# Side-chain replacements in a minibinder against a Paenibacillus ESAT-6-like protein

The target was an ESAT-6-like protein from Paenibacillus, a member of a family of small helical proteins. The sequence used may represent a single domain.

Target sequence: MVSPGDISSAARKVHNEAMDLKNTERVFSRMLGGIDTWWKGQAGKAFAQDYNQQAKRAMERLYGEMENMKSGLDRLASEVRSADEQRRRKELLERQRKALK

The site ran lengthwise along the target's helices, and an 82-residue minibinder lay against it with two helices of its own.

Starting binder sequence: DDDDDDDDPEDGAARLRVKLLKARLGKIARLLEKIRAEEAEIIEELGDDDDEDEELAEIIETAEDAIEKIDELLEQIGEFLS

Co-folded model of the target and the binder:
């Protein structure tokens, strides 16, 4: 039902989206760097601490889960490809037998 | 700057930086929503029936876990933006 090309495409989408998220977060972390030098007072510190303790760590765990999914999809695509190749070999041999007539 | 309302220039720069930080965090939320939709598509395409395929079950479980984490992240981001 699902082709190996479709499965590989989903794996690439998952990978590309994880990279995009990582890059966007990296830019945000750089902007957050040095926050205590320009965002005076307790609010800036609390914001940076909450982000680092909660959102950033959760996003890093999400990256790991997305890599696991990409790997699983790549394995599935490889399995479907192997099955398709075996089927084509059988068909080629059958045509060769028929061509002897 | 003529008149010394000492807060205005520094407040304006800080307000701009906060605005830019919040805009970037909003972009992260939009990426999370996009990723959530892709994970839901994977579950829908692969998710019917055949529990006997261990790799398929593992892929679906990973997608479900990602959706759960994304929903938690979106809630946390909403708190930061409020």
């Amino acid at each position: 039902m699902v082709s190996p090309g479709d499965i590989s495409s989903a794996a690439r989408k998952v990978h590309n989206e994880a990279m995009d998220l990582k890059n966007t977060e990296r830019v945000f972390s750089r902007m957050l760097g040095g926050i205590d030098t320009w965002w005076k007072g307790q609010a800036g510190k609390a914001f940076a601490q909450d982000y680092n303790q909660q959102a950033k760590r959760a996003m890093e765990r999400l990256y790991g889960e997305m890599e696991n999914m990409k790997s699983g999809l790549d394995r599935l695509a490889s399995e479907v490809r192997s099955a398709d190749e075996q089927r084509r070999r059988k068909e080629l041999l059958e045509r060769q037998r028929k061509a002897l007539k | 700057d003529d008149d010394d309302d000492d807060d205005d220039p520094e407040d304006g720069a800080a307000r701009l930086r906060v605005k830019l930080l919040k805009a970037r965090l909003g972009k992260i939320a939009r990426l999370l929503e996009k990723i959530r939709a892709e994970e839901a598509e994977i579950i829908e395409e692969l998710g019917d029936d055949d529990d006997e395929d261990e790799e398929l079950a593992e892929i679906i479980e990973t997608a479900e876990d990602a959706i759960e984490k994304i929903d938690e992240l979106l809630e946390q981001i909403g708190e930061f933006l409020s």

One end of the site held the target's aromatic residues F28, W38, W39 and F47. From there, a nonpolar strip continued through L21, M59, L62, M69 and L76, bordered by charged residues such as E17, R61, E65 and R75.

All structures and outcomes here were computed by a model, so they are plausible predictions that no experiment has checked. Each mutant was compared with the parent sequence, meaning the best design up to that point.

## A66V and K69R

Computed binding went down when A66V and K69R were made together in binder helix 2. In the parent, A66 had a backbone hydrogen bond to target E65, while K69 formed a salt bridge with that glutamate and lay near the like-charged target R61. The model could not place the mutant confidently. Valine may have crowded the interface, or arginine may have sat poorly beside R61, but the two effects were not separated.

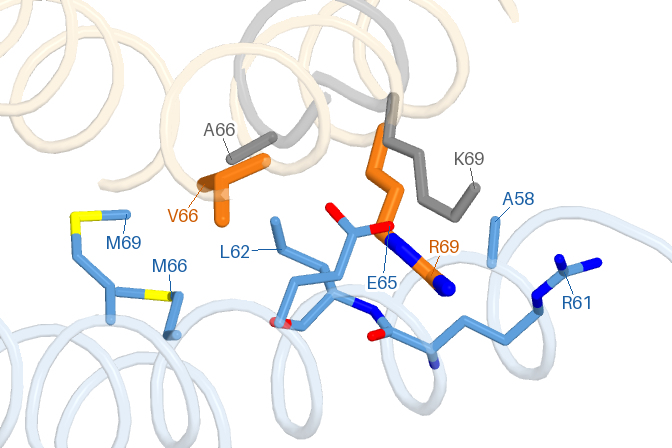
A66V and K69R overlaid on the parent's pose, with old side chains in gray, new ones in orange, and target residues including R61, L62 and E65 in blue. These views use one predicted model apiece and draw its polar contacts as dashes; the text follows the consensus of the predictions, so the two can differ.

## R24P and K27I

The mutant carrying R24P and K27I underperformed in silico. On helix 1, R24 had rested against target V27 and F28, and K27 against target T24. No reliable complex emerged after the change. Proline lacks the amide hydrogen needed within a helix, so backbone distortion was a reasonable suspect, although K27I may also have contributed.

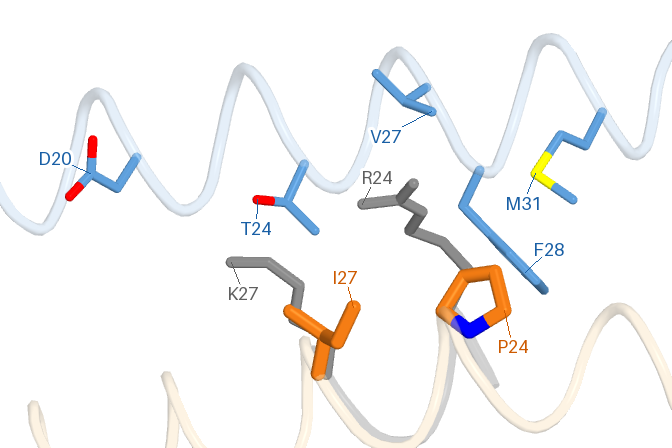
R24P and K27I near target T24, V27 and F28.

## L21W

With L21W alone, the design was less likely to bind, by the model. This helix 1 leucine had nestled among target F28, M31, L32, W38 and W39. The mutant's position was uncertain, but a rigid indole was probably too bulky for such an enclosed spot, even with aromatic neighbours.

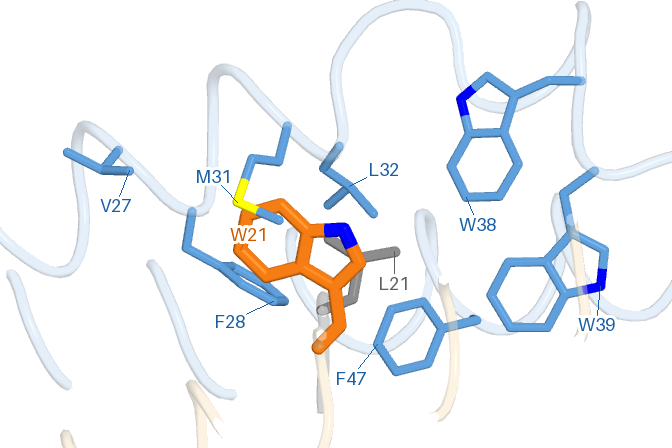
L21W superimposed on the parent's pose, among target F28, M31, W38 and W39.

## L21F and A66L

Pairing L21F with A66L lowered computed binding. Both replacements added volume, one in the target's aromatic cluster and the other beside target E65, and the model found no convincing arrangement for the pair. Crowding by a ring at binder position 21 would agree with the tryptophan result, though A66L could also have been responsible.

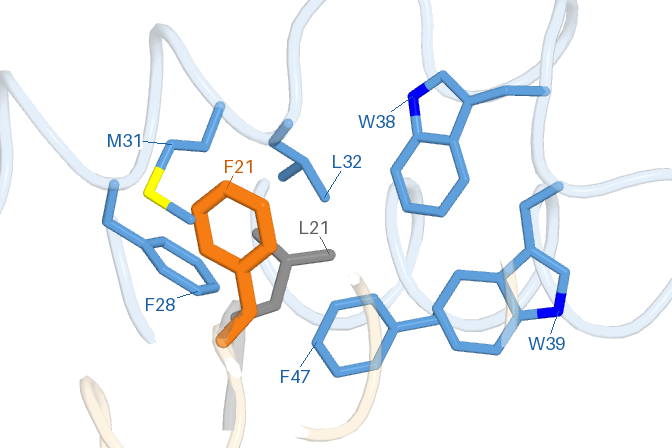
L21F laid over the parent's pose, with target F28, L32, W38 and F47.

## K27N

The single replacement K27N underperformed the parent sequence in silico. The helix 1 lysine had leaned on target T24, whereas the mutant was docked too uncertainly for its contacts to be read. Asparagine is shorter and less favourable in helices. Since the isoleucine mutant had also lost ground, lysine's reach or charge may have mattered.

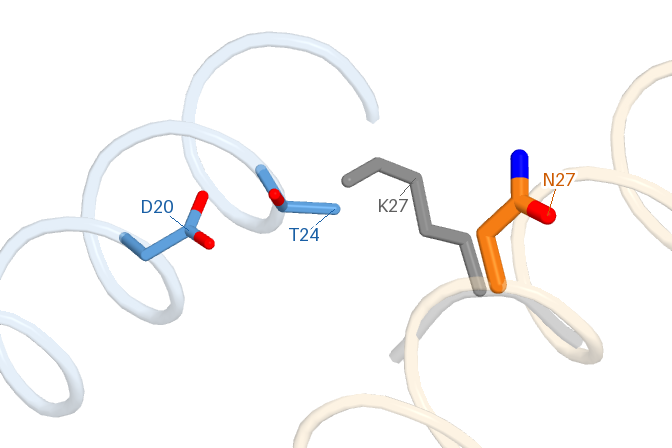
K27N shown on the parent's pose beside target D20 and T24.

## E39R and D65Y

E39R in helix 1 and D65Y in helix 2 together made binding less likely, by the model. Binder E39 had touched target M69, and binder D65 had been close to the like-charged target E65. Removing that repulsion might have been expected to help, yet the mutant had no dependable placement. The contacts did not explain the result.

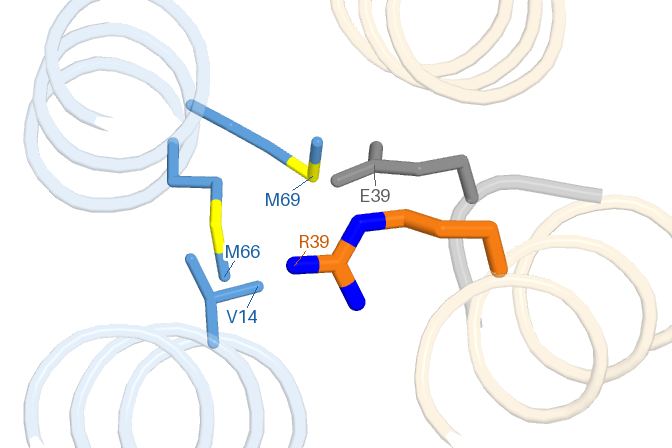
E39R with target V14, M66 and M69.

## A14V

Computed binding fell with A14V. This helix 1 alanine had only grazed target W38, and the model did not settle on a complex for the valine mutant. Valine's β-branch may have strained the helix or crowded the tryptophan. The starting design remained the parent sequence.

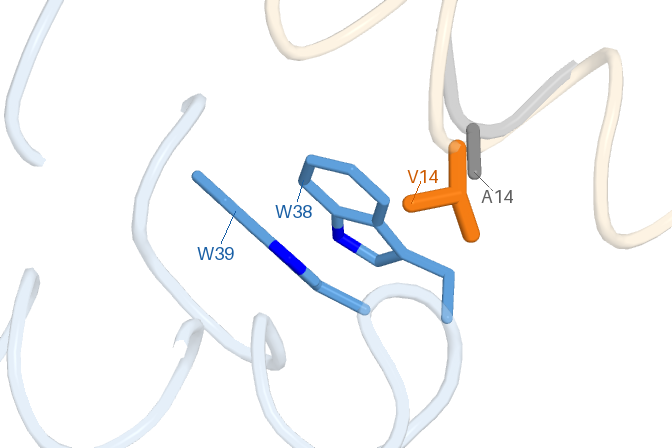
A14V overlaid on the parent's pose next to target W38 and W39.

## R24Y

The R24Y mutant outperformed the parent sequence in silico. Tyrosine kept the arginine's contacts with target V27 and F28 and added target T24 and M31. Its ring probably covered this largely nonpolar surface better than a charged side chain did, while preserving helix 1 as proline could not. Elsewhere, binder V18 reached target W38, and binder K69 was no longer flagged by a close approach of its charge to that of target R61. R24Y was carried forward.

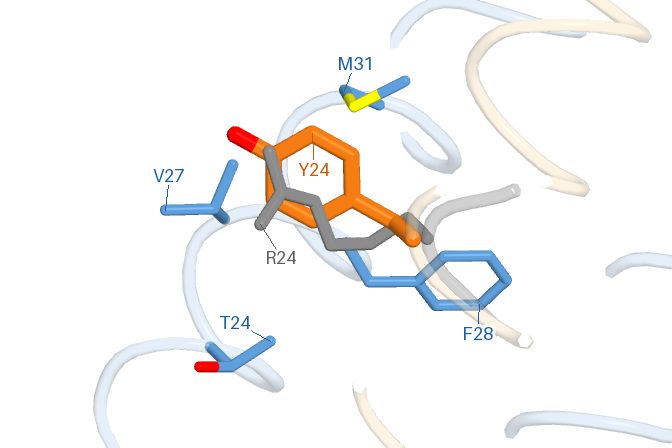
R24Y against target T24, V27, F28 and M31.

## L25M and F80S

Computed binding was about unchanged by L25M with F80S. In helix 1, M25 retained the contact with target F28 and extended to F47. In helix 2, F80 had covered target F47, D50, Y51 and A55, whereas serine merely brushed F47. A gain may have offset a loss, or neither position may have mattered much. Neither replacement was kept.

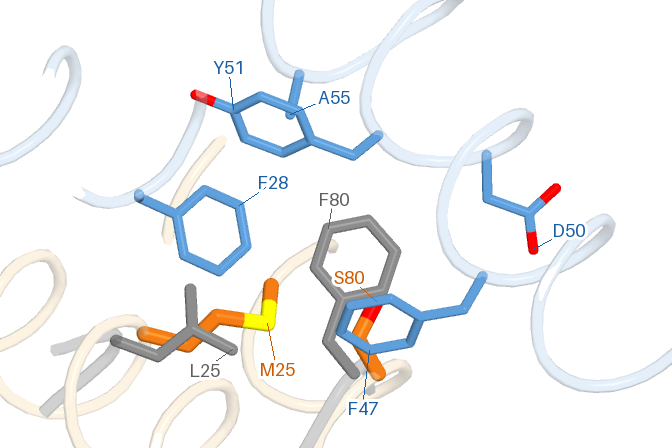
L25M and F80S around target F28, F47 and Y51.

## L21T and E55D

The combination of L21T and E55D was less likely to bind, by the model. In the current parent, binder L21 touched target F28, M31 and L32, but the smaller, more polar threonine reached only F28. On helix 2, shortening E55 to aspartate removed a salt bridge to target R75 and left the like charge of target E79 nearby. Either loss could have accounted for the decline.

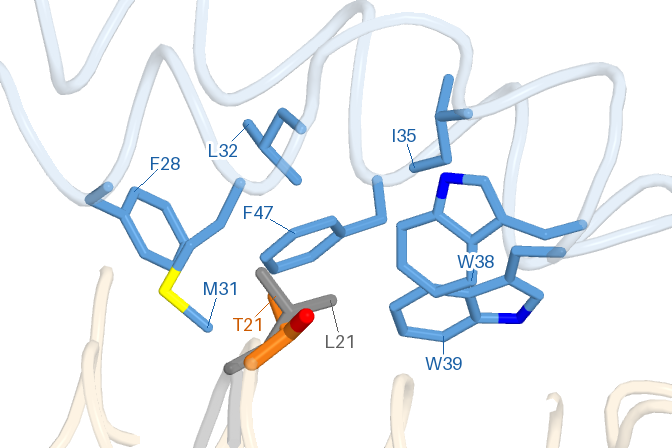
L21T facing target F28, M31 and L32.

## L21V and I59M

Computed binding went down sharply with L21V and I59M. Binder L21 had contacted target F28, M31 and L32, while I59 in helix 2 had fitted against target G72, L73 and L76. The mutant yielded no trustworthy complex. Valine, like threonine, may have been too short for its pocket, but the simultaneous change at the other end of the site left the cause open.

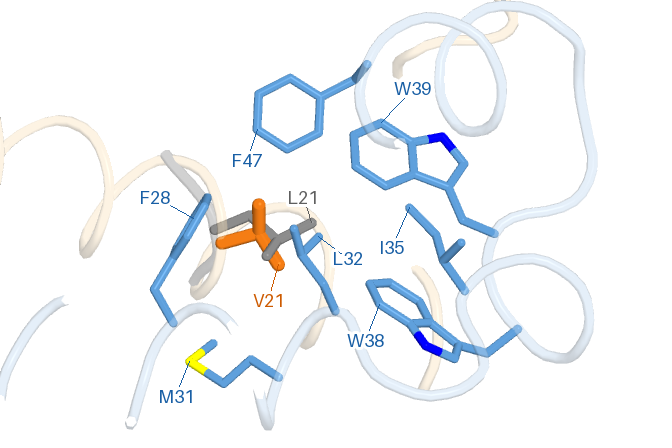
L21V amid target F28, M31, L32 and W38.

## L21M and K69L

With L21M and K69L, computed binding went up by a large margin. Binder M21 kept target F28 and M31, gave up L32, and reached W38 and F47. A flexible, unbranched chain plausibly fitted where rings were too bulky and β-branched residues too short.

Binder L69 lost the lysine's salt bridge to target E65 and lay against target A58, R61 and L62, suggesting that nonpolar packing suited this spot better than a positive charge. Neither replacement was tested alone, so the credit could not be divided. Both joined R24Y in the parent sequence.

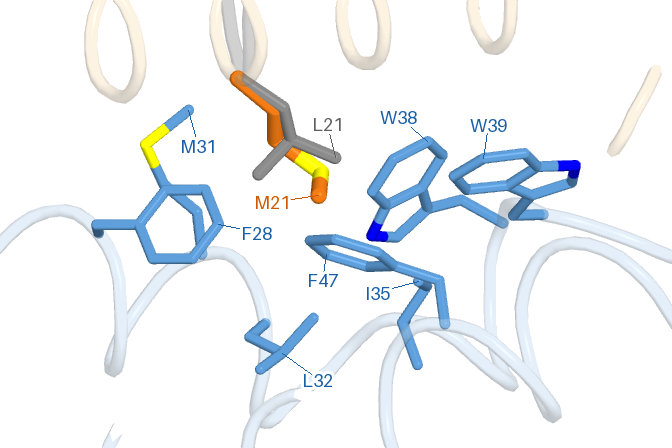
L21M with target F28, M31, W38 and F47.

## V18L and L73I

V18L together with L73I made the design more likely to bind, by the model. On helix 1, L18 touched target W38 and W39, just as valine had. On helix 2, I73 retained target A58 and M59 but lost A55. These contacts offered no clear explanation, although leucine's greater reach and helix preference at position 18 may have helped. Both replacements were carried forward.

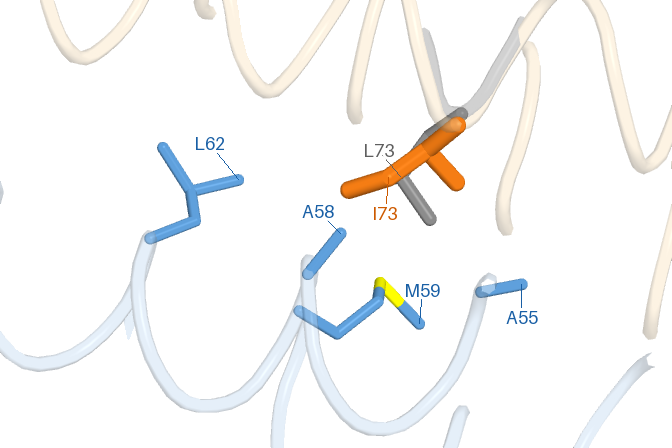
L73I beside target A55, A58, M59 and L62.

## Q76F

The Q76F mutant performed about as well as the parent sequence in silico. This helix 2 glutamine had hydrogen-bonded to the backbone of target D50 and A55 and touched Q54 and A55. Phenylalanine gave up those bonds and spread across target F47, D50, Y51, Q54 and A55. Broader packing apparently only compensated for the lost polar interactions, and Q76 was retained.

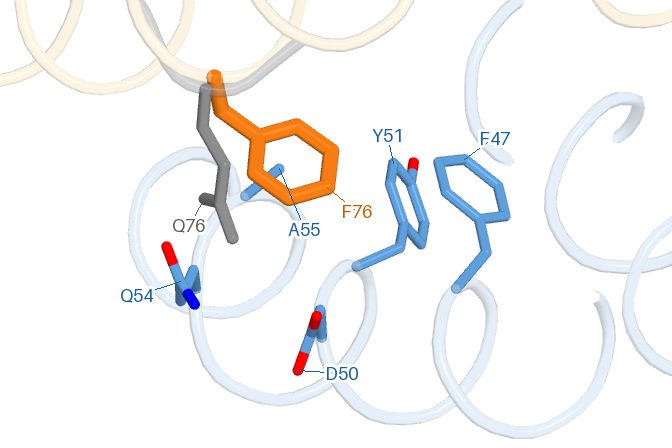
Q76F near target F47, D50, Y51, Q54 and A55.

## E45D

E45D left computed binding essentially level. Both acids, on helix 1, made only glancing contact with V2 in a target loop. Shortening a peripheral side chain while keeping its charge presumably altered little, and the parent sequence stayed as it was.

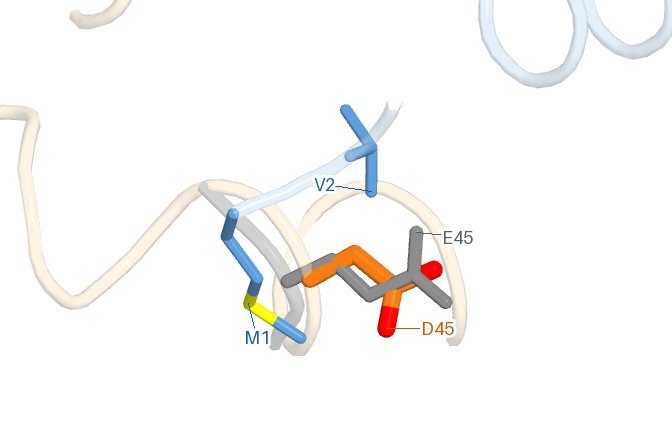
E45D next to target M1 and V2.

## R17M and D65N

With R17M and D65N, the design was about as likely to bind as before, by the model. In helix 1, M17 kept the arginine's contact with target W38 and added M31. In helix 2, N65 still touched target E65, now without a like charge. The contacts did not reveal why these seemingly favourable changes brought no gain, and neither was adopted.

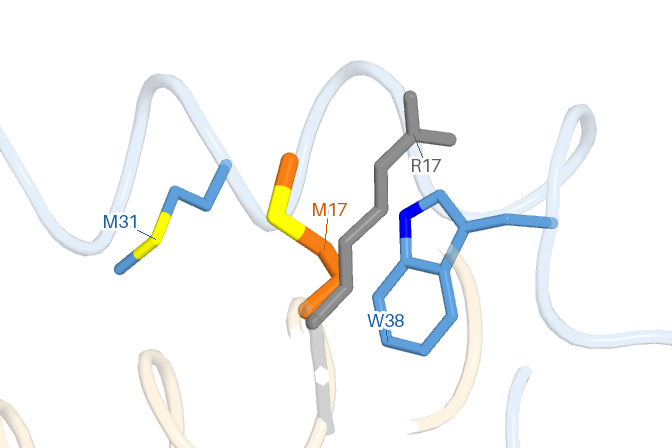
R17M alongside target M31 and W38.

## The final design

The best design combined V18L, L21M, R24Y, K69L and L73I. It far outperformed the starting sequence in silico, and its interface was predicted with confidence.

Final binder sequence: DDDDDDDDPEDGAARLRLKLMKAYLGKIARLLEKIRAEEAEIIEELGDDDDEDEELAEIIETAEDAIELIDEILEQIGEFLS

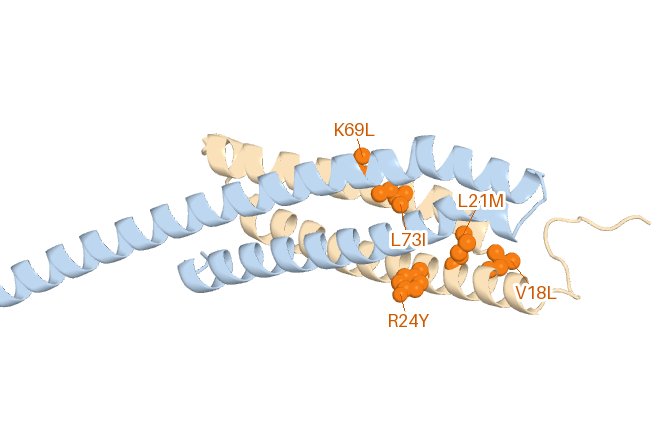
The whole final complex, with the target in pale blue, the binder in pale orange, and side chains that differ from the start as orange spheres.

## What this target wants from a binder

The predictions favoured nonpolar side chains of suitable shape over the target's aromatic cluster. On binder helix 1, that meant leucine at 18 against target W38 and W39, flexible methionine at 21 among target F28, M31 and W38, and tyrosine at 24 over target V27, F28 and M31. On helix 2, they favoured aliphatic residues at 69 and 73, facing target A58, M59 and L62. Only the tyrosine's benefit was isolated, as the others arrived in pairs.

Binder L25, I28, L31, L32, I35, I59 and I70 carried the packing along the rest of the nonpolar strip. At its margins, the predictions supported keeping alanine at 14, lysine at 27 and, less certainly, glutamate at 55.

The model disfavoured mutants with aromatic or short β-branched residues at binder position 21, proline at 24, or larger residues at 66, although most of that evidence came from double replacements. Extra contacts at 17 and 76 brought no clear predicted gain, so fit within the nonpolar core of the site appeared to matter more than added coverage at its edges.